Target, a bacterial Rrf2 family transcriptional regulator: MITITSKSRYAVSALVELARLGAGPGEKPVPIAELARRRNIPLQFLEQLFATLRRAGVLQSQRGVKGGYTFMKDPGELKLLEVVELLDGEVGAEAKDAGGVWSEAVEALRAVLGGTTVGDVLQQEAEAAGGQMYHI

Starting design, an 81-residue minibinder: MIKKLKKEIKKLKKSKKYSHFLKVLEKLLEIIEKEENEESKIAEEMIEYALDIIEKNEKKGSFNYLDIIFAIIEIFNFLMN

Modelled complex:
């Protein structure tokens, strides 16, 4: 009914890093090996995830020495729900007919995922890092 | 444990930051409250873990969306399978 795998966790982590490095639409691409290194993701696994996201129009790639990936969609507008459903399928598709508390729980989960962007996660990570300024 | 978890959720609701996450956890708690079996006891512990993450983030004045979101997702994966 709901099957969200480690694909989604790794993909969101790498997308947040891509956003942190400033690879928005029209910006300098980031090599996928750099993202894998920075977020401690197996390179071949991340290549598969990003190929799927490129085919879906979330990312675009460039070849060559200075090649890599950029967002095609603004990360401030890229909902986590979109990423999760591209990689793991529709969240709670079968629960719609279950009704009651299960339907409400699934809708609440969908609201969290659909109300949170890659940019929101980046902002929260930046605030956590900046919170150390009192000690550094 | 369910009574304790309801109390903890009410306490954390004072902060508006977590309202969407707390709503999910409340609904999951309603589901397991109606079932008194081994699966519901495990799910209670998973809900407690998710609430501990939220509480720690509130004390630090920061918020880790990914840790909380995926802790909640694990509860759904457990109960739905």
């Amino acid at each position: 009914m709901i099957t969200i795998t480690s694909k989604s966790r790794y993909a969101v982590s790498a997308l947040v890093e891509l956003a942190r490095l400033g690879a928005g639409p029209g910006e300098k691409p980031v090599p996928i090996a750099e993202l894998a290194r920075r977020r401690n993701i197996p390179l071949q696994f991340l290549e598969q995830l990003f190929a799927t996201l490129r085919r879906a129009g979330v990312l675009q790639s460039q070849r060559g020495v200075k090649g890599g990936y950029t967002f095609m969609k603004d990360p401030g507008e890229l909902k986590l729900l979109e990423v999760v459903e591209l990689l793991d399928g529709e969240v709670g598709a079968e629960a719609k007919d279950a009704g009651g508390v299960w339907s409400e729980a699934v809708e609440a989960l969908r609201a969290v995922l659909g109300g949170t962007t890659v940019g929101d996660v980046l902002q929260q990570e930046a605030e956590a890092a900046g919170g150390q300024m009192y000690h550094i | 444990m369910i009574k304790k978890l309801k109390k903890e959720i009410k306490k954390l609701k004072k902060s508006k930051k977590y309202s969407h996450f707390l709503k999910v956890l409340e609904k999951l708690l309603e589901i397991i409250e109606k079932e008194e079996n081994e699966e519901s006891k495990i799910a209670e512990e998973m809900i407690e873990y998710a609430l501990d993450i939220i509480e720690k983030n509130e004390k630090k004045g920061s918020f880790n969306y990914l840790d909380i979101i995926f802790a909640i997702i694990e509860i759904f994966n457990f109960l739905m399978n």

The site is mostly helical. The binder's second helix lies along the target stretch from Val101 to Val112, and the loop before its fourth helix approaches target Gln124 and Ala128. The fourth helix runs from target Val121 past Val12, Arg9 and Ser8 toward Ile4, Ile2 and Trp102. All complexes here are computer models, and every outcome is a prediction drawn from them, not a measurement.

Swaps are always in the binder, and each variant is compared with the parent sequence, the best design up to that point.

Glu30 to Asp with Ile73 to Gln ranks far worse than the starting design. Asp30 loses the contact Glu30 has with target Val101. Gln73 still meets target Ile4 and hydrogen bonds to its backbone, but the pose shifts, and binder Phe76 comes away from target Leu109. A polar amide may be a poor fit in this hydrophobic spot, though either swap could be responsible.

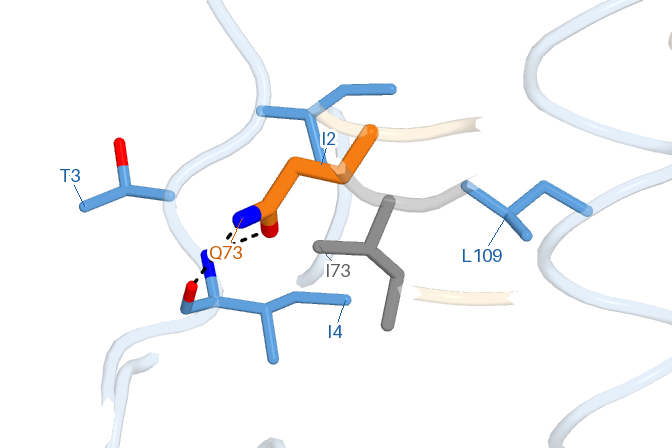
Ile73 to Gln near target Ile2, Thr3, Ile4 and Leu109, with the old side chain gray, the new one orange and the target's residues blue. Only one of the repeated predictions is pictured each time, with dashes for its possible hydrogen bonds; a bond that most other predictions lack is treated as absent in the text.

The variant combining Leu66 to Asn and Phe76 to Leu scores far below the parent sequence. Asn66 gives up target Val121 and gains a hydrogen bond to the backbone of target Arg9. Leu76 keeps target Ile2 and Leu109 but does not reach Ala105 or Val106 as the ring does. Both swaps reduce hydrophobic coverage, which the new bond probably cannot repay.

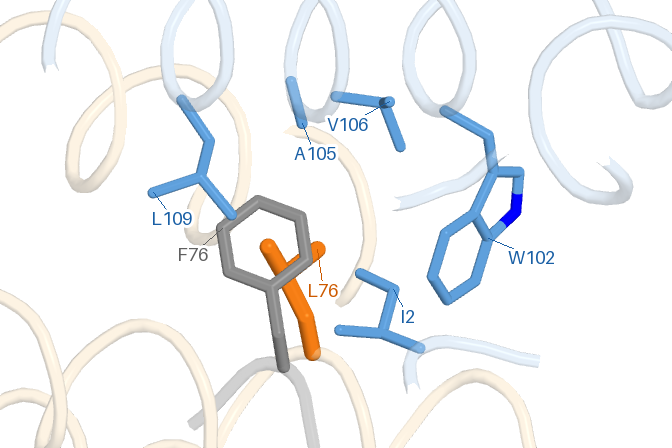
Phe76 to Leu among target Ile2, Trp102, Ala105, Val106 and Leu109.

Ile73 to Val is predicted to be neutral, and the parent sequence stays. Valine rests against target Ile4 just as isoleucine does, suggesting that a slightly smaller branched, nonpolar side chain is enough here.

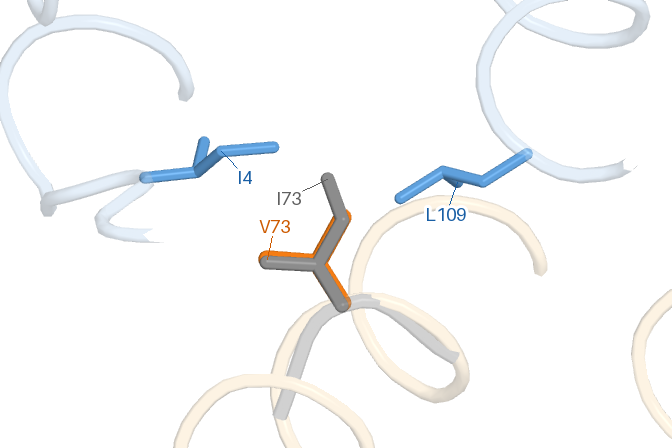
Ile73 to Val beside target Ile4 and Leu109.

Gly61 to Glu ranks better and is carried forward. Neither residue has a lasting contact with the target, so any effect appears indirect. Binder Phe63 replaces Ser62 against target Ala128, and binder His20 meets target Val112 as Ile69 leaves it. Removing a flexible glycine may help settle the loop.

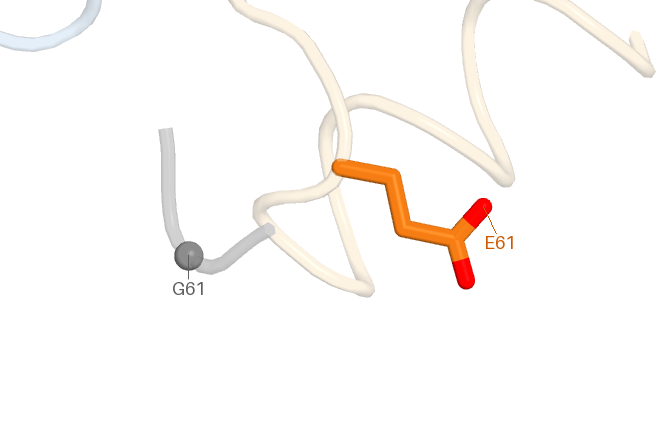
Gly61 to Glu, with the old binder laid onto the new pose and no target residue near enough to draw.

His20 to Arg together with Tyr65 to Leu scores above the parent sequence, and both are kept. Where His20 sits against target Val112, Arg20 only grazes Ala111, Val112 and Gly115. At the start of the fourth helix, Leu65 trades target Thr116 for Val121, a natural partner for an aliphatic side chain. Its backbone hydrogen bonds to target Gln124, and binder Asn57 also bonds to that glutamine. The new contacts cluster around Leu65, but the two swaps are not tested separately.

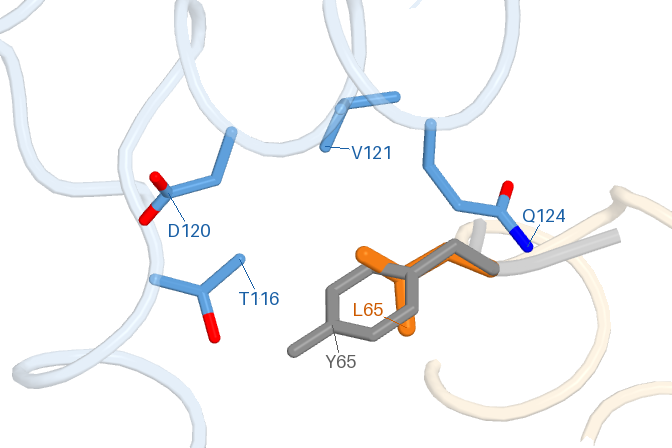
Tyr65 to Leu with target Thr116, Asp120, Val121 and Gln124.

Ser62 to Asn is predicted to be deleterious. The serine brushes target Gln124, and the asparagine brushes Ala128 instead. Next door, binder Phe63 gains a backbone hydrogen bond to target Gln124 but loses its packing against Glu127 and Ala128, so the larger residue may disturb the way the loop lies.

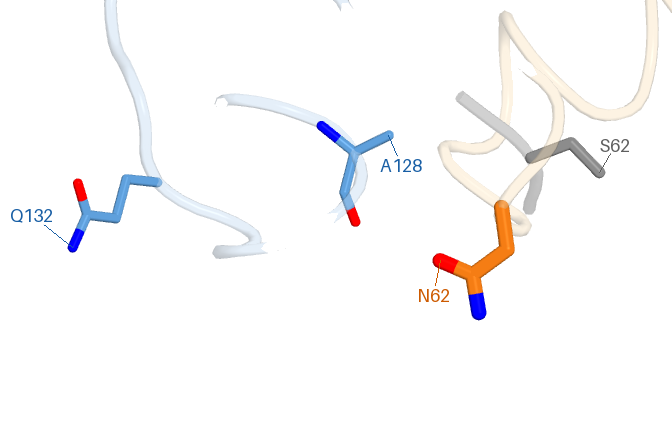
Ser62 to Asn near target Ala128 and Gln132.

Pairing Ser40 to Leu with Ser62 to Asn also ranks worse. Position 40, in the third helix, is clear of the target before and after, and Asn62 has no stable contact. Binder Phe63 again leaves target Glu127, and Asn57 loses its bond to target Gln124. Since Asn62 is unfavorable alone, it is the likelier cause.

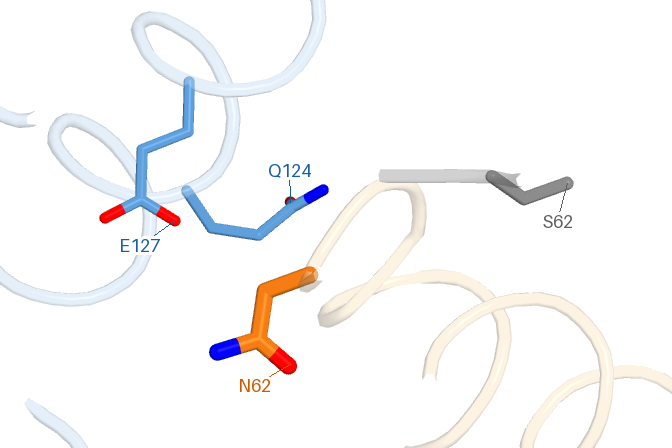
Ser62 to Asn near target Gln124 and Glu127, with the old binder laid onto the new pose.

With Leu28 to Met and Phe76 to Gln, the design scores far below the parent sequence. Met28 drops a marginal contact with target Ala105. Phe76 fills a pocket lined by target Ile2, Trp102, Ala105, Val106 and Leu109, whereas Gln76 retains only Leu109. Leaving that nonpolar pocket poorly covered is a plausible source of the loss.

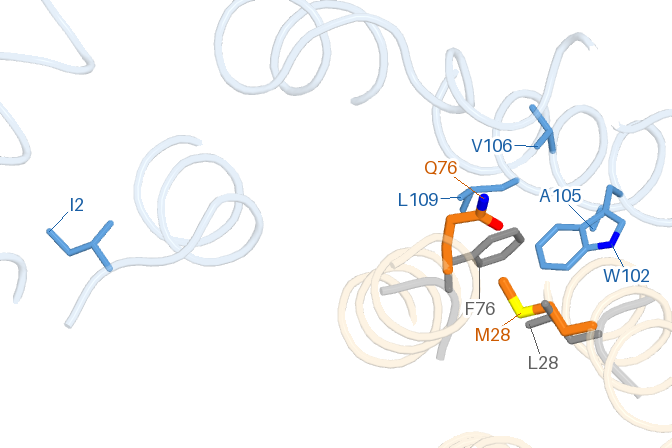
Phe76 to Gln and Leu28 to Met, with target Ile2, Trp102, Ala105, Val106 and Leu109.

Arg20 to Tyr plus Ile31 to Phe ranks worse. Tyr20 skims only target Val112. Ile31, in the second helix, covers both target Val101 and Trp102, while Phe31 keeps just the tryptophan. The rigid ring may match this surface less well, although the swap at position 20 could also contribute.

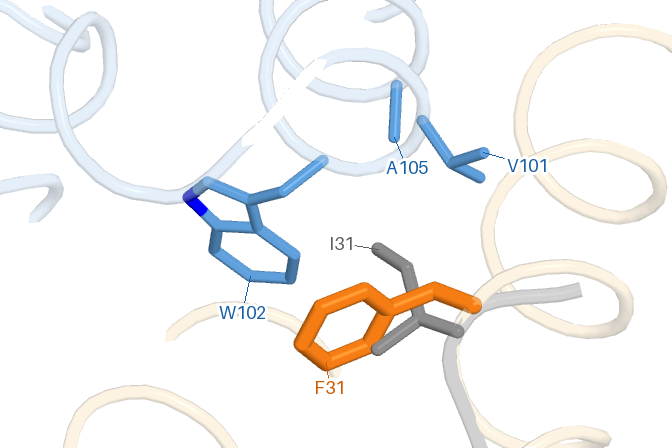
Ile31 to Phe against target Val101, Trp102 and Ala105.

Glu35 to Val with Leu79 to Asp is predicted to be strongly deleterious. Position 35 stays off the interface. Leu79 lies on target Trp102, but Asp79 leaves it and hardly reaches Met1. The pose moves, bringing binder Glu39 and Ala43 to the tryptophan. A short, charged side chain is probably a poor substitute for leucine against that broad ring.

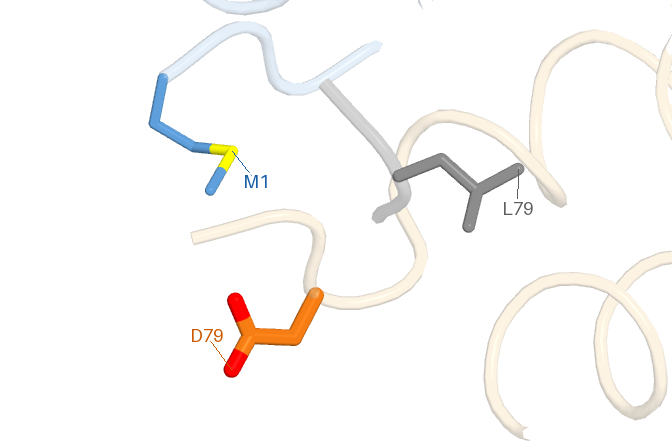
Leu79 to Asp near target Met1, with the old binder laid onto the new pose.

Leu5 to Val ranks level with the parent sequence and is not adopted. This first-helix position does not engage the target with either side chain, consistent with the lack of effect.

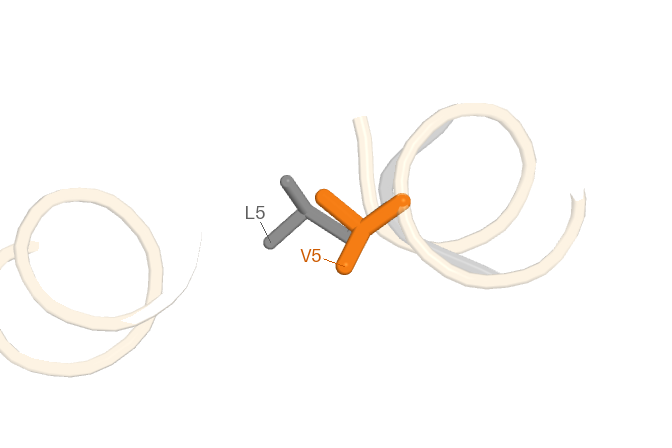
Leu5 to Val, with no target residue close enough to be shown.

The variant carrying Ile31 to Leu and Phe76 to Met scores below the parent sequence. Leu31 keeps target Val101 and Trp102, and Met76 touches the same pocket residues as phenylalanine. The contacts therefore do not explain the drop, though a flexible methionine may fill the pocket less snugly than a ring.

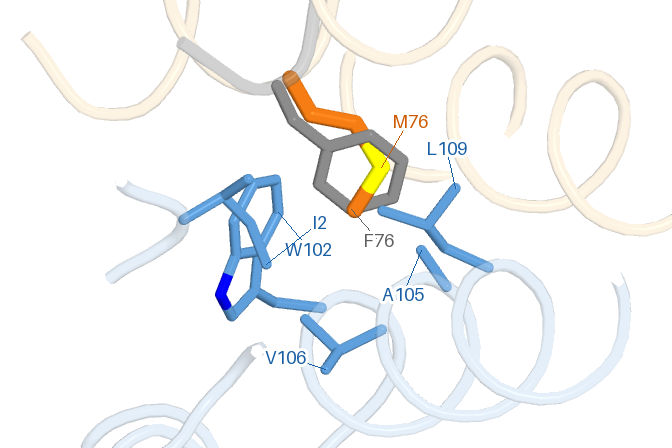
Phe76 to Met among target Ile2, Trp102, Ala105, Val106 and Leu109.

Ile72 to Val with Phe76 to Tyr ranks worse. Position 72 is only in light contact with target Leu109 either way. Tyr76 holds target Trp102, Val106 and Leu109 and hydrogen bonds to Glu94, but lets go of Ile2 and Ala105. The cost could come from that exchange or from the smaller valine loosening the binder's own packing.

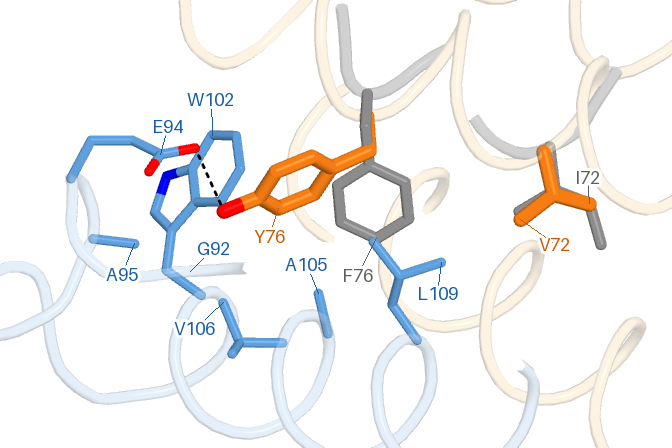
Phe76 to Tyr and Ile72 to Val, with target residues including Glu94, Trp102, Val106 and Leu109.

Lys23 to Arg, Asn64 to Ser and Phe76 to Tyr are together predicted to be beneficial, giving a new parent sequence. Arg23 settles onto target Ala108, which lysine only grazes. In the loop, Ser64 replaces a backbone hydrogen bond to target Gln124 with a bond and close contact to Glu125, while binder Glu61 now bonds to target Gln124 and rests on Ala128. Tyr76 again sits on target Trp102, Val106 and Leu109, without the Glu94 bond. Tyrosine thus appears in both a losing and a winning variant, so it seems acceptable here but cannot be credited with the gain.

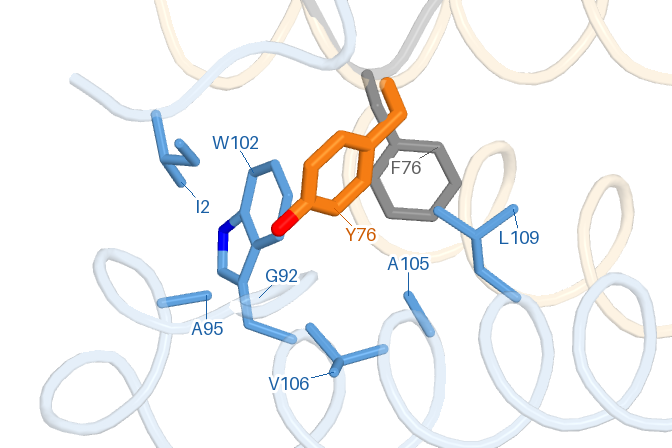
Phe76 to Tyr, with target residues including Ile2, Trp102, Ala105, Val106 and Leu109.

Lys27 to Leu scores about even with the parent sequence, so lysine stays. Leucine keeps the packing against target Glu104 and Ala105 but cannot form the salt bridge to Glu104. That charge pair appears dispensable as long as the surface remains covered.

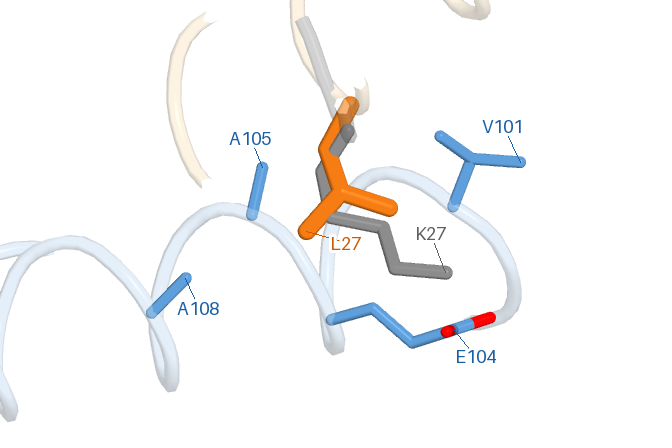
Lys27 to Leu beside target Val101, Glu104, Ala105 and Ala108.

Arg23 to Ala, Phe70 to Trp and Met80 to Thr are jointly predicted to be neutral and are not kept. Ala23 has only a faint contact with target Ala108. Trp70 adds target Val12 to the Ser8 and Arg9 that phenylalanine covers, while Thr80 keeps target Trp102 but loses Glu94 and Ala95. These positions may be tolerant, or gains and losses may cancel.

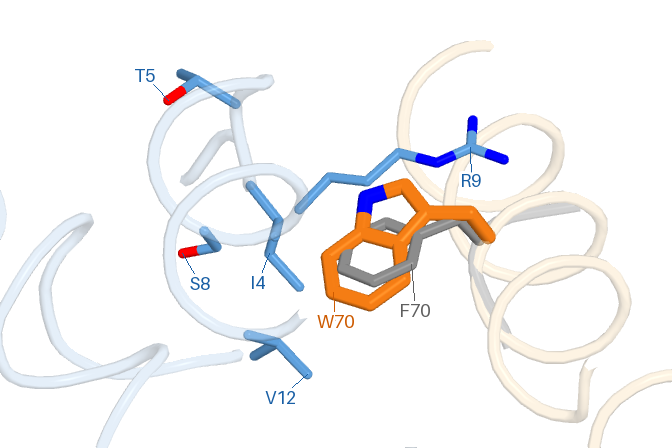
Phe70 to Trp near target Ile4, Thr5, Ser8, Arg9 and Val12.

Lys60 to Glu, Glu61 to Lys and Tyr76 to Glu together rank far worse. Glu60 loses a slight contact with target Gly131. Lys61 stays on target Ala128 and removes a like-charge pairing with Glu127, but forfeits the hydrogen bond to Gln124. Glu76 leaves target Trp102 and scarcely meets Val106 and Leu109. A carboxylate facing this hydrophobic pocket is the likeliest problem, though the loop swaps may add to it.

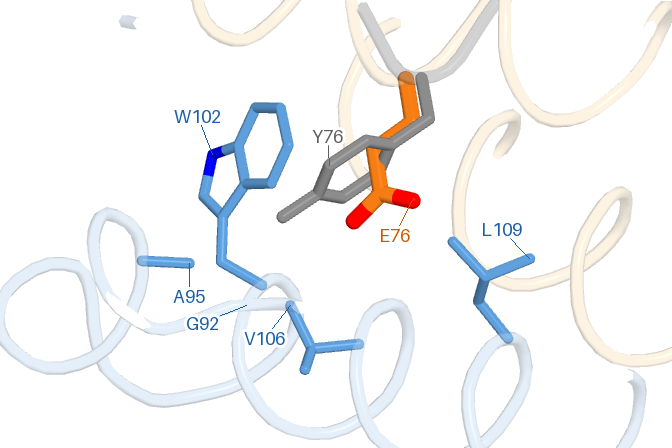
Tyr76 to Glu with target Gly92, Ala95, Trp102, Val106 and Leu109.

The best design overall carries His20 to Arg, Lys23 to Arg, Gly61 to Glu, Asn64 to Ser, Tyr65 to Leu and Phe76 to Tyr. It ranks far better than the starting design, and its interface is modelled with confidence.

Final sequence: MIKKLKKEIKKLKKSKKYSRFLRVLEKLLEIIEKEENEESKIAEEMIEYALDIIEKNEKKESFSLLDIIFAIIEIYNFLMN

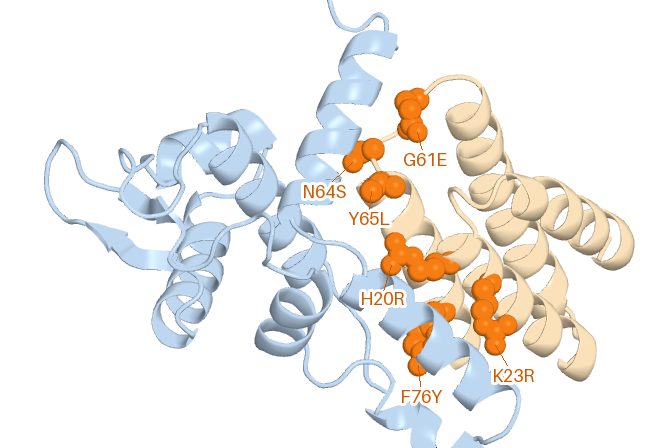
The whole final complex, with the target pale blue, the binder pale orange and the side chains that differ from the start as orange spheres.

For this target, the predictions favor hydrophobic coverage around Trp102, Val106 and Leu109. That means an aromatic ring, Phe or Tyr, at binder position 76, with Leu79 and Ile31 on the target tryptophan. Along the fourth helix they favor Ile or Val at position 73 against target Ile4, a ring at 70 over target Ser8 and Arg9, and leucines at 65 and 66 by target Val121. In the second helix, binder Phe21 and Val24 cover target Val112 and Ala108, though neither is varied, and position 27 takes Lys or Leu equally well.

In the binder loop, the predictions favor Glu over Gly at 61 and Ser over Asn at 62, each tested alone. Ser64, reaching target Glu125, is supported only in combination. The main thing to avoid is a polar or charged side chain at binder position 66, 73, 76 or 79 in place of the hydrophobic or aromatic one. Such swaps always come with others here, but every variant with Asn, Gln, Asp or Glu at one of these positions ranks far worse, even when a new hydrogen bond forms.